# Thirteen hundred square ångströms of mixed messages? Reading a greasy, charged groove on a Trk potassium transporter

The target is the potassium transporter Trk from the Terrabacteria group, possibly just one domain of it. The chemical problem is that its site mixes two characters. Isoleucine, valine, leucine and methionine side chains form a greasy strip, while acidic and basic residues crowd around it. A binder has to bury enough hydrophobic surface to hold on, yet answer charges of both signs. All structures and outcomes here are computed predictions, not experimental findings.

Target sequence: MKSFVVIGLGRFGSAVAKTIAETEADLLVIDQNEDRVNLFKDMVPNAIIADAKDERVLDEIGIQDFDVAVVAIGEDIQSSVLVTMLAKDAGVPQVITKAVDKNHYRLLEKIGADRVVLPEVEMGRKIAESLIFENISNVVDIAENIEFAEVKVCSRKMNNRIISEIDDFTHYDLNISYVKHINGKVEIASGDTRLMIGDSLFVIGRPEDIQKLSEQN

The binder is a 65-residue minibinder that contacts the target through two helices.

Starting binder: MDRLDLLVEILRAARRKYRRAGGRRNSREARREYEELMQEQVRGYFEGRHSPEELREILRELRRE

Computed backbone of the complex, before any changes:
């Protein structure tokens, strides 16, 4: 259905490629390092040893015919920027690029990457948050400064109360979408939804507001 | 235009110039020089080299053809 090219088979690129390979999607992988590519030859049908900065390589693979390009070149910032620009200029509809720091991130956005990821920074932040705020889990970034998260009801302040009675929900800029009760029942949240200790709230909001809800809980 | 915008324009202008000069037919040396220019501009940006005025001059030279 969709076709993918993954450029760079370091830790991030390999994880992306392996996940795509578990599907029926078309996948081509490229890395300059023969050992990295050879490791993939038994897992994917198209594994190429090549320098993706070479426009002739991109032309020969028909990069313009791919739906998604994942540029996962981590060590070489210059190559990362060049390959991202080339993929976007070739007309690939969706170019996802790994950045190593904030300046690299900004340049990749300006070059035209459709999505830029900072996987080590983002995962480190999520782990730290889960260690600091023990009742927050399953955090997903939805937009800049907006997260989806699961917050466990832990305090007597919220126990046996309906959502509309709890002032914290009106003080923070949060949307409570669903409640999962301890017996496994899931319902769409409303002002009339009753909370019990052990329930999980599925919320959307700014990280700082979600953290404050967790702290007051 | 700030330094980041100028860098992006320089990279795109350098690529257009390379392709107009028959990029497919270019020697390995010409391709290496193009790639080195691209890489040096990115490196220079991250190392804080080149004022906006210097970048505008580089861009003008690339666009002269």
């Amino acid at each position: 259905m969709k076709s993918f090219v993954v450029i760079g088979l370091g830790r991030f690129g390999s994880a992306v490629a392996k996940t795509i390979a578990e599907t029926e999607a078309d996948l081509l992988v490229i890395d300059q390092n023969e050992d990295r590519v050879n490791l993939f030859k038994d897992m994917v049908p198209n594994a190429i040893i090549a320098d993706a900065k070479d426009e002739r390589v991109l032309d020969e693979i028909g990069i313009q015919d791919f739906d998604v390009a994942v540029v996962a070149i981590g060590e070489d910032i210059q190559s990362s920027v060049l390959v991202t620009m080339l993929a976007k200029d070739a007309g690939v509809p969706q170019v996802i690029t790994k950045a190593v720091d904030k300046n690299h991130y900004r340049l990749l956005e300006k070059i035209g990457a459709d999505r830029v990821v900072l996987p080590e920074v983002e995962m480190g932040r999520k782990i730290a948050e889960s260690l600091i705020f023990e009742n927050i889990s399953n955090v997903v970034d939805i937009a800049e400064n907006i997260e989806f998260a699961e917050v466990k009801v832990c305090s007597r302040k919220m126990n046996n109360r309906i959502i509309s009675e709890i002032d914290d929900f009106t003080h923070y800029d949060l949307n409570i979408s669903y409640v999962k009760h301890i017996n496994g029942k899931v319902e769409i949240a409303s002002g009339d939804t009753r909370l019990m200790i052990g329930d999980s709230l599925f919320v959307i909001g700014r990280p700082e507001d979600i953290q404050k809800l967790s702290e007051q809980n | 235009m700030d330094r980041l915008d100028l860098l992006v324009e320089i990279l795109r202008a350098a690529r257009r110039k390379y392709r107009r000069a028959g990029g497919r037919r270019n020697s390995r040396e010409a391709r290496r020089e193009y790639e080195e220019l691209m890489q040096e501009q990115v490196r220079g940006y991250f190392e804080g080299r080149h004022s906006p005025e210097e970048l505008r001059e580089i861009l003008r030279e690339l666009r002269r053809e």

In the starting model, helix 1 of the binder set Leu4, Leu7 and Val8 around the target's Arg106, Leu107, Lys110 and Ile111, while Arg12, Arg15 and Arg19 faced the acidic Glu55 and Asp89. Helix 2 ran from Arg31, paired with the target's Asp54, to Phe46, which sat among Ile77, Asn103, His104 and Leu107. This was the first baseline.

## R19N, Q39S and Y45E

This mutant was predicted to impair binding, so the baseline stayed as it was. In the baseline, the binder's Arg19 on helix 1 formed a salt bridge with the target's Glu55. On helix 2, Gln39 packed against Gln78 and Tyr45 only grazed Arg106. The mutant was not placed confidently, so its new contacts can't be read. Losing the positive charge at position 19 may have hurt, since neutral Asn cannot form a salt bridge with Glu55, but the three mutations were not separated.

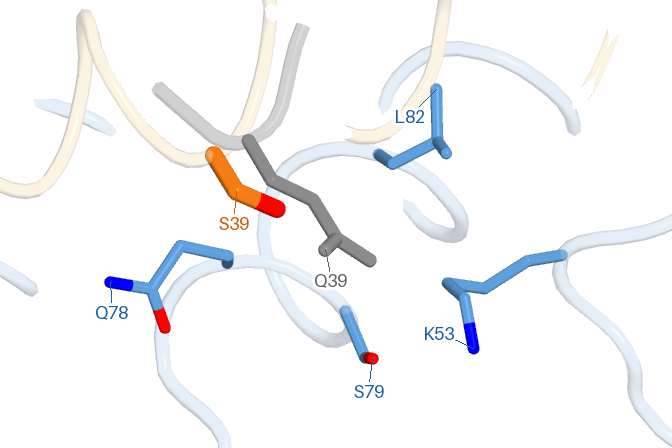
Q39S on the binder, with the old side chain in gray, the new one in orange and the target's Lys53, Gln78, Ser79 and Leu82 in blue. These views use one predicted model apiece and draw its polar contacts as dashes; only those that persist from model to model count as bonds in the text.

## L11Y and R43E

The pair ranked worse than the baseline in the predictions and was not kept. Leu11, on helix 1, had made only light contact with the target's Val81, Met85 and Ile111, and Arg43, on helix 2, had lightly touched Gln78. No reliable pose came back for the mutant. Tyr is bulkier and more polar than Leu, which may suit this greasy neighborhood poorly, though R43E could equally have contributed.

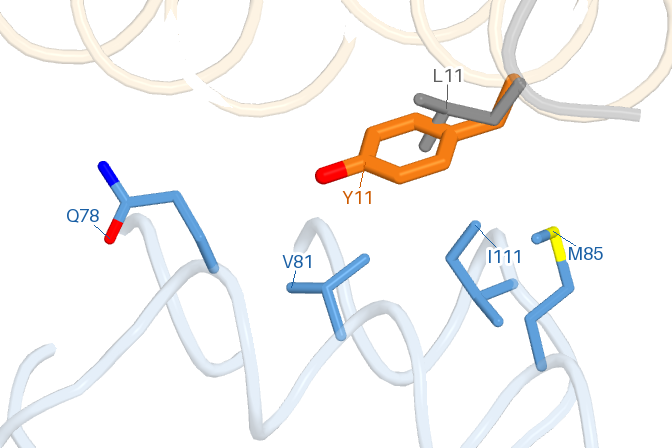
L11Y on the binder, shown with the target's Gln78, Val81, Met85 and Ile111.

## L4Q, D5E and R31G

This triple mutant was predicted to destabilize the complex, and the baseline held. Leu4 had packed against the target's Arg106, Leu107 and Lys110, next to Asp5, which formed a salt bridge with Lys110. Arg31, at the other end of the interface, had paired with Asp54. The model gave no trustworthy placement for the replacements. D5E kept the negative charge, whereas R31G removed a positive one facing Asp54. That loss is a plausible contributor, but L4Q also changed a hydrophobic contact, so the blame can't be assigned.

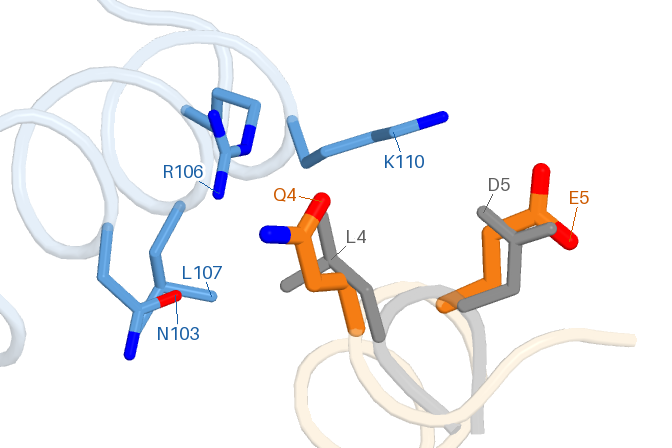
L4Q and D5E on the binder, shown with the target's Asn103, Arg106, Leu107 and Lys110.

## L4H and L7F

Together these mutations were predicted to be damaging, and neither was carried forward. Both positions lie on helix 1 near the target's Leu107, which Leu7 packed against directly; Leu4 also covered Arg106 and Lys110. The mutant's pose was too uncertain to compare side chains. His is more polar than Leu and may be a poorer partner for Leu107, while L7F stayed hydrophobic but added bulk. Either change could have mattered.

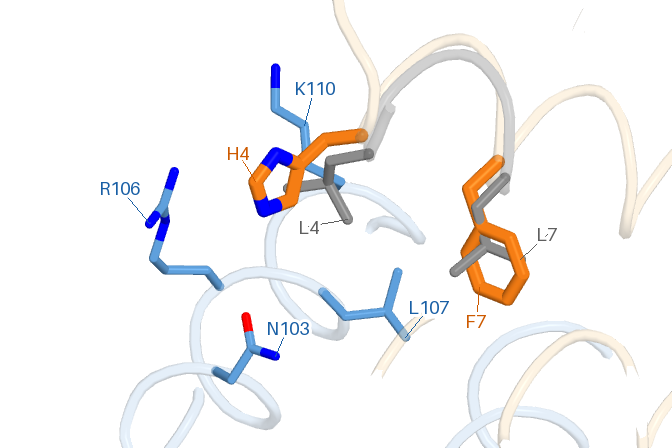
L4H and L7F on the binder, shown with the target's Asn103, Arg106, Leu107 and Lys110.

## L11N and F46V

The predicted loss here was large, and the baseline was retained. Phe46, on helix 2, had packed against the target's Ile77, Asn103, His104 and Leu107, a much broader contact than Leu11's light touch on Val81, Met85 and Ile111. With no confident placement, the new contacts are unknown. Val is much smaller than Phe and has no ring, so it probably covered less of that pocket, but L11N also put a polar group near greasy residues.

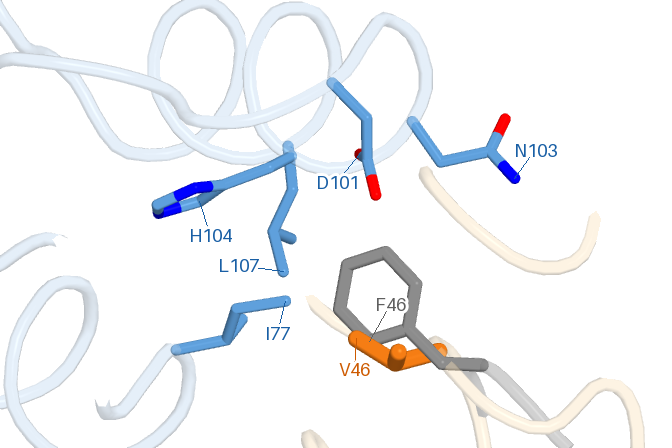
F46V on the binder, shown with the target's Ile77, Asp101, Asn103, His104 and Leu107.

## Y18E, R19A and F46N

This mutant ranked worse in the predictions, leaving the baseline in place. Tyr18 had brushed the target's Glu55, and Arg19 had formed a salt bridge with the same residue. Phe46 had filled its usual place among Ile77, Asn103, His104 and Leu107. Again the model could not settle on a pose. Y18E and R19A together made the binder more negative beside an acidic target residue, a likely source of repulsion, but F46N also removed an aromatic ring and may share the cost.

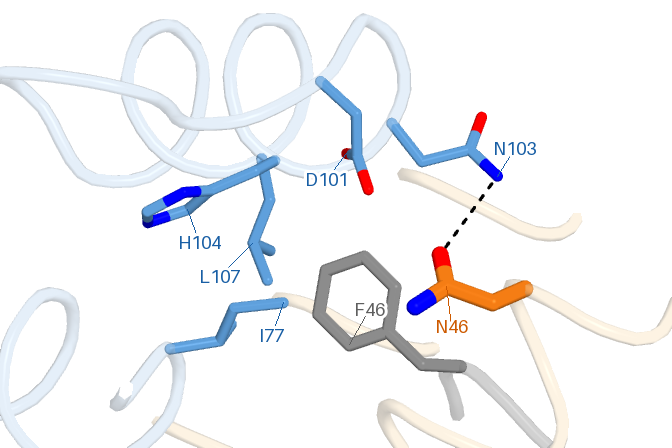
F46N on the binder, shown with the target's Ile77, Asp101, Asn103, His104 and Leu107.

## R24A, Y34F and Y45F

This mutant was predicted to improve binding by a large margin, and all three mutations entered the baseline. Arg24, in the loop between the helices, had only skimmed the target's Arg56; Ala24 packed against Glu55 and Asp59. On helix 2, Tyr34 had hydrogen-bonded to Glu55, while Phe34 packed against Leu82 instead. Position 45 went from a light touch on Arg106 to no steady contact. Elsewhere, the binder's Glu35 now packed against Lys53 but sat close to the like-charged Asp51, and Arg19 lost its salt bridge with Glu55. A reasonable inference is that trading polar groups for hydrophobic ones suited the greasy strip, although no single mutation can be credited.

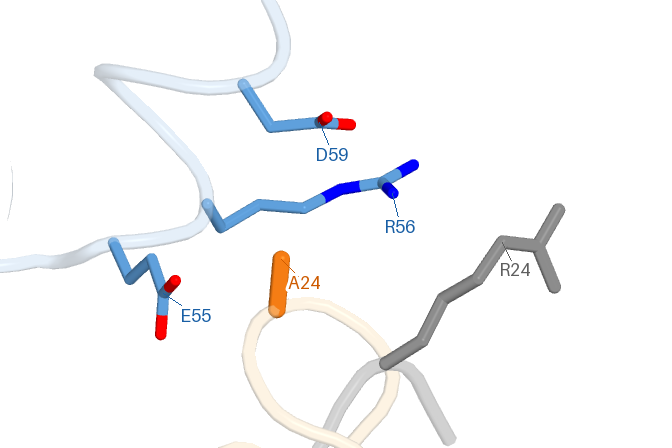
R24A, with the old binder laid onto the new pose and the target's Glu55, Arg56 and Asp59 drawn.

## R15K and G23H

Against the new baseline, this pair was predicted to be severely damaging and was dropped. Arg15, on helix 1, had formed salt bridges with the target's Glu55 and Asp89 and packed against Met85 and Leu86. Gly23, in the loop, had lightly touched Glu55. The mutant had no dependable pose. Lys keeps the positive charge of Arg, so charge alone doesn't explain the drop; the bulk that His added to the loop may have been a problem, but the contacts can't confirm it.

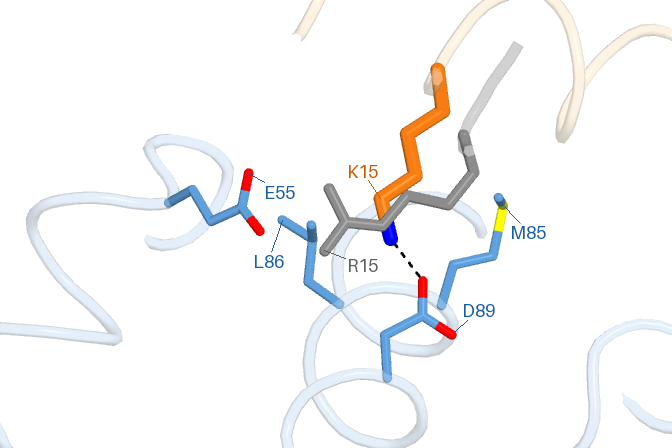
R15K on the binder, shown with the target's Glu55, Met85, Leu86 and Asp89.

## R15L and Q39S

This mutant was predicted to stabilize the complex, and both mutations joined the baseline. Leu15 gave up the salt bridges with the target's Glu55 and Asp89 and the packing on Met85 and Leu86, keeping only a contact with Asp89. Ser39 still packed against Gln78 but no longer reached Lys53. Meanwhile, Leu11 packed against Met85, Tyr18 packed against Glu55, and Arg19 regained its salt bridge with Glu55. These neighbors may have made up for what Arg15 lost, but the contacts don't show which mutation mattered more.

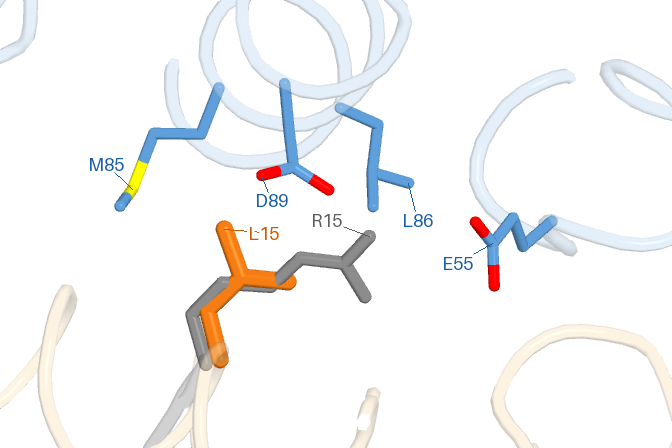
R15L on the binder, shown with the target's Glu55, Met85, Leu86 and Asp89.

## V8A and E35I

The predictions ranked this pair far worse, so the baseline did not move. Val8, on helix 1, had packed against the target's Lys110 and Ile111; Ala8 only grazed them and Leu107. On helix 2, Ile35 kept Glu35's packing on Lys53 and Leu82 and removed a negative charge near Asp51 and Asp54. Two contacts were even gained: Asp2 with Arg106, as a salt bridge, and Leu11 with Leu107. The smaller Ala side chain, burying less surface, is the likelier weak point.

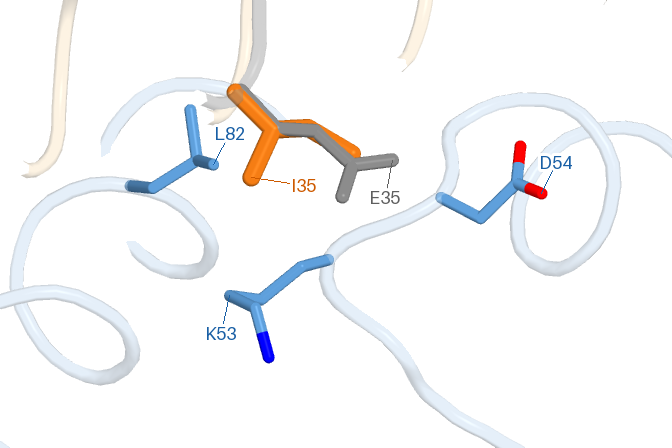
E35I on the binder, shown with the target's Lys53, Asp54 and Leu82.

## R32Q, E35I and F46Y

This combination was predicted to be tolerated, ranking about level with the baseline, and was not carried forward. Arg32 had made no steady contact, and Gln32 only brushed the target's Asp54. Ile35 again packed against Lys53 and Leu82 without the nearby like charges. Tyr46 kept its packing on Ile77 and Asn103 and hydrogen-bonded to the backbone of His104, but lost its packing on Leu107. Tyr is still aromatic, which probably helped it stand in for Phe.

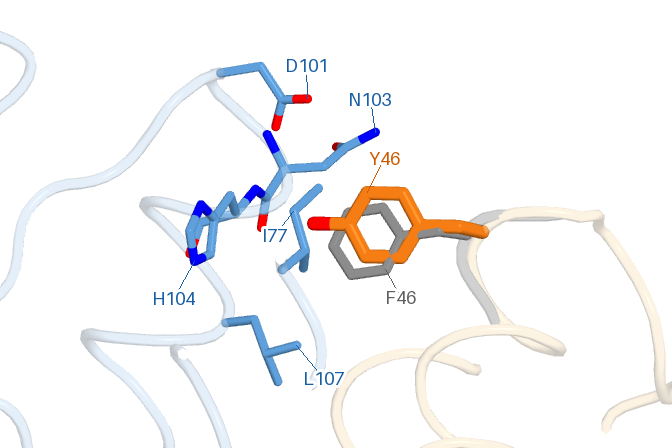
F46Y on the binder, shown with the target's Ile77, Asp101, Asn103, His104 and Leu107.

## L11A and R28E

A large predicted loss followed from this pair, and the baseline stood. Leu11 now packed against the target's Met85, while Arg28, on helix 2, had no steady contact. The mutant could not be placed with confidence. Ala offers Met85 less hydrophobic surface than Leu, which fits the result, but the charge reversal at position 28 remains a second candidate.

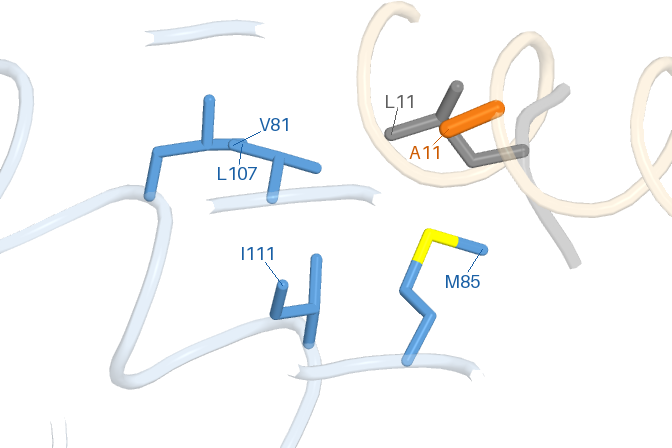
L11A on the binder, shown with the target's Val81, Met85, Leu107 and Ile111.

## L4I, R28E and R31L

This mutant was predicted to impair binding strongly, and none of it was kept. Ile4 preserved Leu4's packing on the target's Arg106, Leu107 and Lys110. Glu28 packed against Arg56. Leu31 also packed against Arg56, but Arg31's salt bridge with Asp54 was gone. Contacts from Tyr18 to Glu55 and from Ala24 to Asp59 disappeared, as did the hydrogen bond from Ala24's backbone to Glu55, despite new contacts from Asp2 to Arg106 and Leu15 to Met85. Losing the charge pair with Asp54 is a plausible part of the cost.

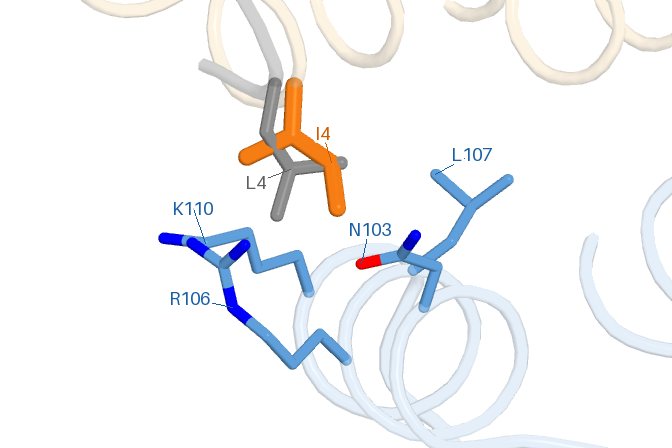
L4I on the binder, shown with the target's Asn103, Arg106, Leu107 and Lys110.

## V8A and L11A

The double mutant ranked far worse in the predictions and left the baseline untouched. Val8 had packed against the target's Lys110 and Ile111, and Leu11 against Met85, so both mutations trimmed the greasy face of helix 1. No pose was reliable enough to show what replaced those contacts. Less hydrophobic surface is the simplest explanation, without saying which position cost more.

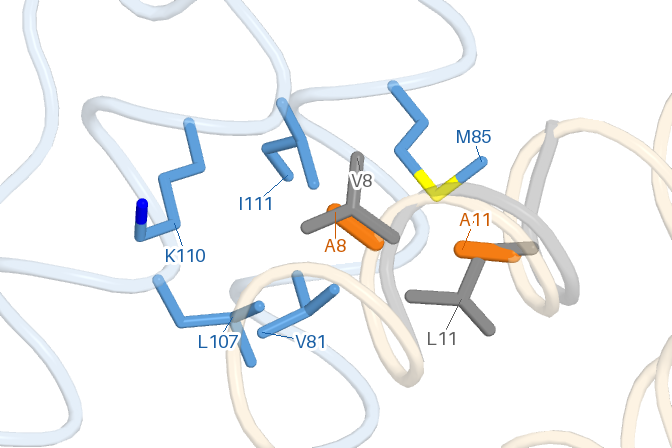
V8A and L11A on the binder, shown with the target's Val81, Met85, Leu107, Lys110 and Ile111.

## L4M, A24F and F46V

This trio was predicted to be highly damaging, and the baseline was kept. Leu4 had packed against the target's Arg106, Leu107 and Lys110. Ala24 had packed against Glu55 and Asp59, with a backbone hydrogen bond to Glu55, and Phe46 had covered Ile77, Asn103, His104 and Leu107. The replacements had no confident pose. L4M remained hydrophobic, so the much larger Phe at position 24 or the smaller Val at position 46 seems a likelier cause, but this is not isolated.

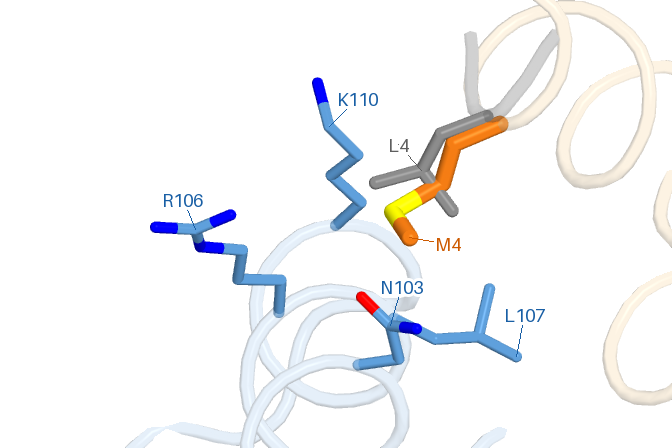
L4M on the binder, shown with the target's Asn103, Arg106, Leu107 and Lys110.

## The best design

The best design was the baseline carrying R24A, Y34F, Y45F, R15L and Q39S, predicted to be far better than the start.

Final binder: MDRLDLLVEILRAALRKYRRAGGARNSREARREFEELMSEQVRGFFEGRHSPEELREILRELRRE

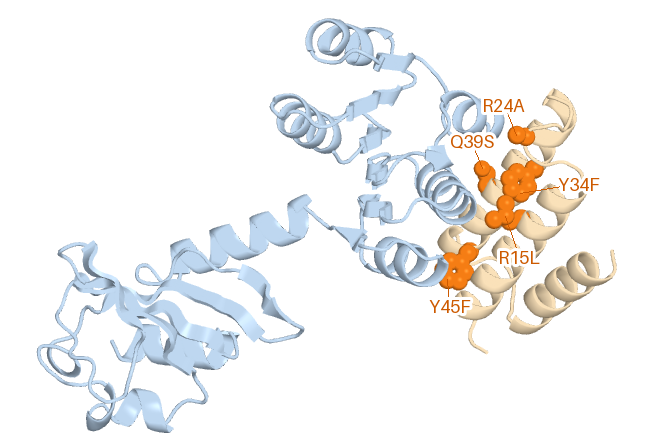
The whole final complex, with the target in pale blue, the binder in pale orange and the side chains that differ from the start as orange spheres.

## What this target wants from a binder

The predictions favor a hydrophobic face on helix 1. Leu4, Leu7, Val8 and Leu11 cover the target's Leu107, Ile111 and Met85, along with the carbon-rich parts of Arg106 and Lys110. Every mutant altered at one of these positions ranked worse, although always with other mutations present. Shortening Val8 or Leu11 to Ala looks especially risky.

On helix 2, position 46 favors a large aromatic side chain. Phe was best, Tyr was tolerated in combination, and mutants with Val or Asn there fell behind. Phe34 beside Leu82 and a small Ala24 near Glu55 and Asp59 belong to the most favorable combination, while the mutant with Phe24 did poorly.

Charge should be placed selectively. Asp5 facing Lys110, Arg19 facing Glu55 and Asp89, and Arg31 facing Asp54 all fit their surroundings, though Arg19's salt bridge was absent in one much-improved model. Arg15 proved replaceable by Leu alongside Q39S. Glu35 sits near acidic Asp51 and Asp54, yet swapping it for Ile brought no clear gain.

What the predictions advise against is polar or undersized side chains along the greasy strip, added negative charge near Glu55, and loss of the positive charge facing Asp54. R28E also deserves caution: it appeared in two strongly unfavorable mutants, but never by itself.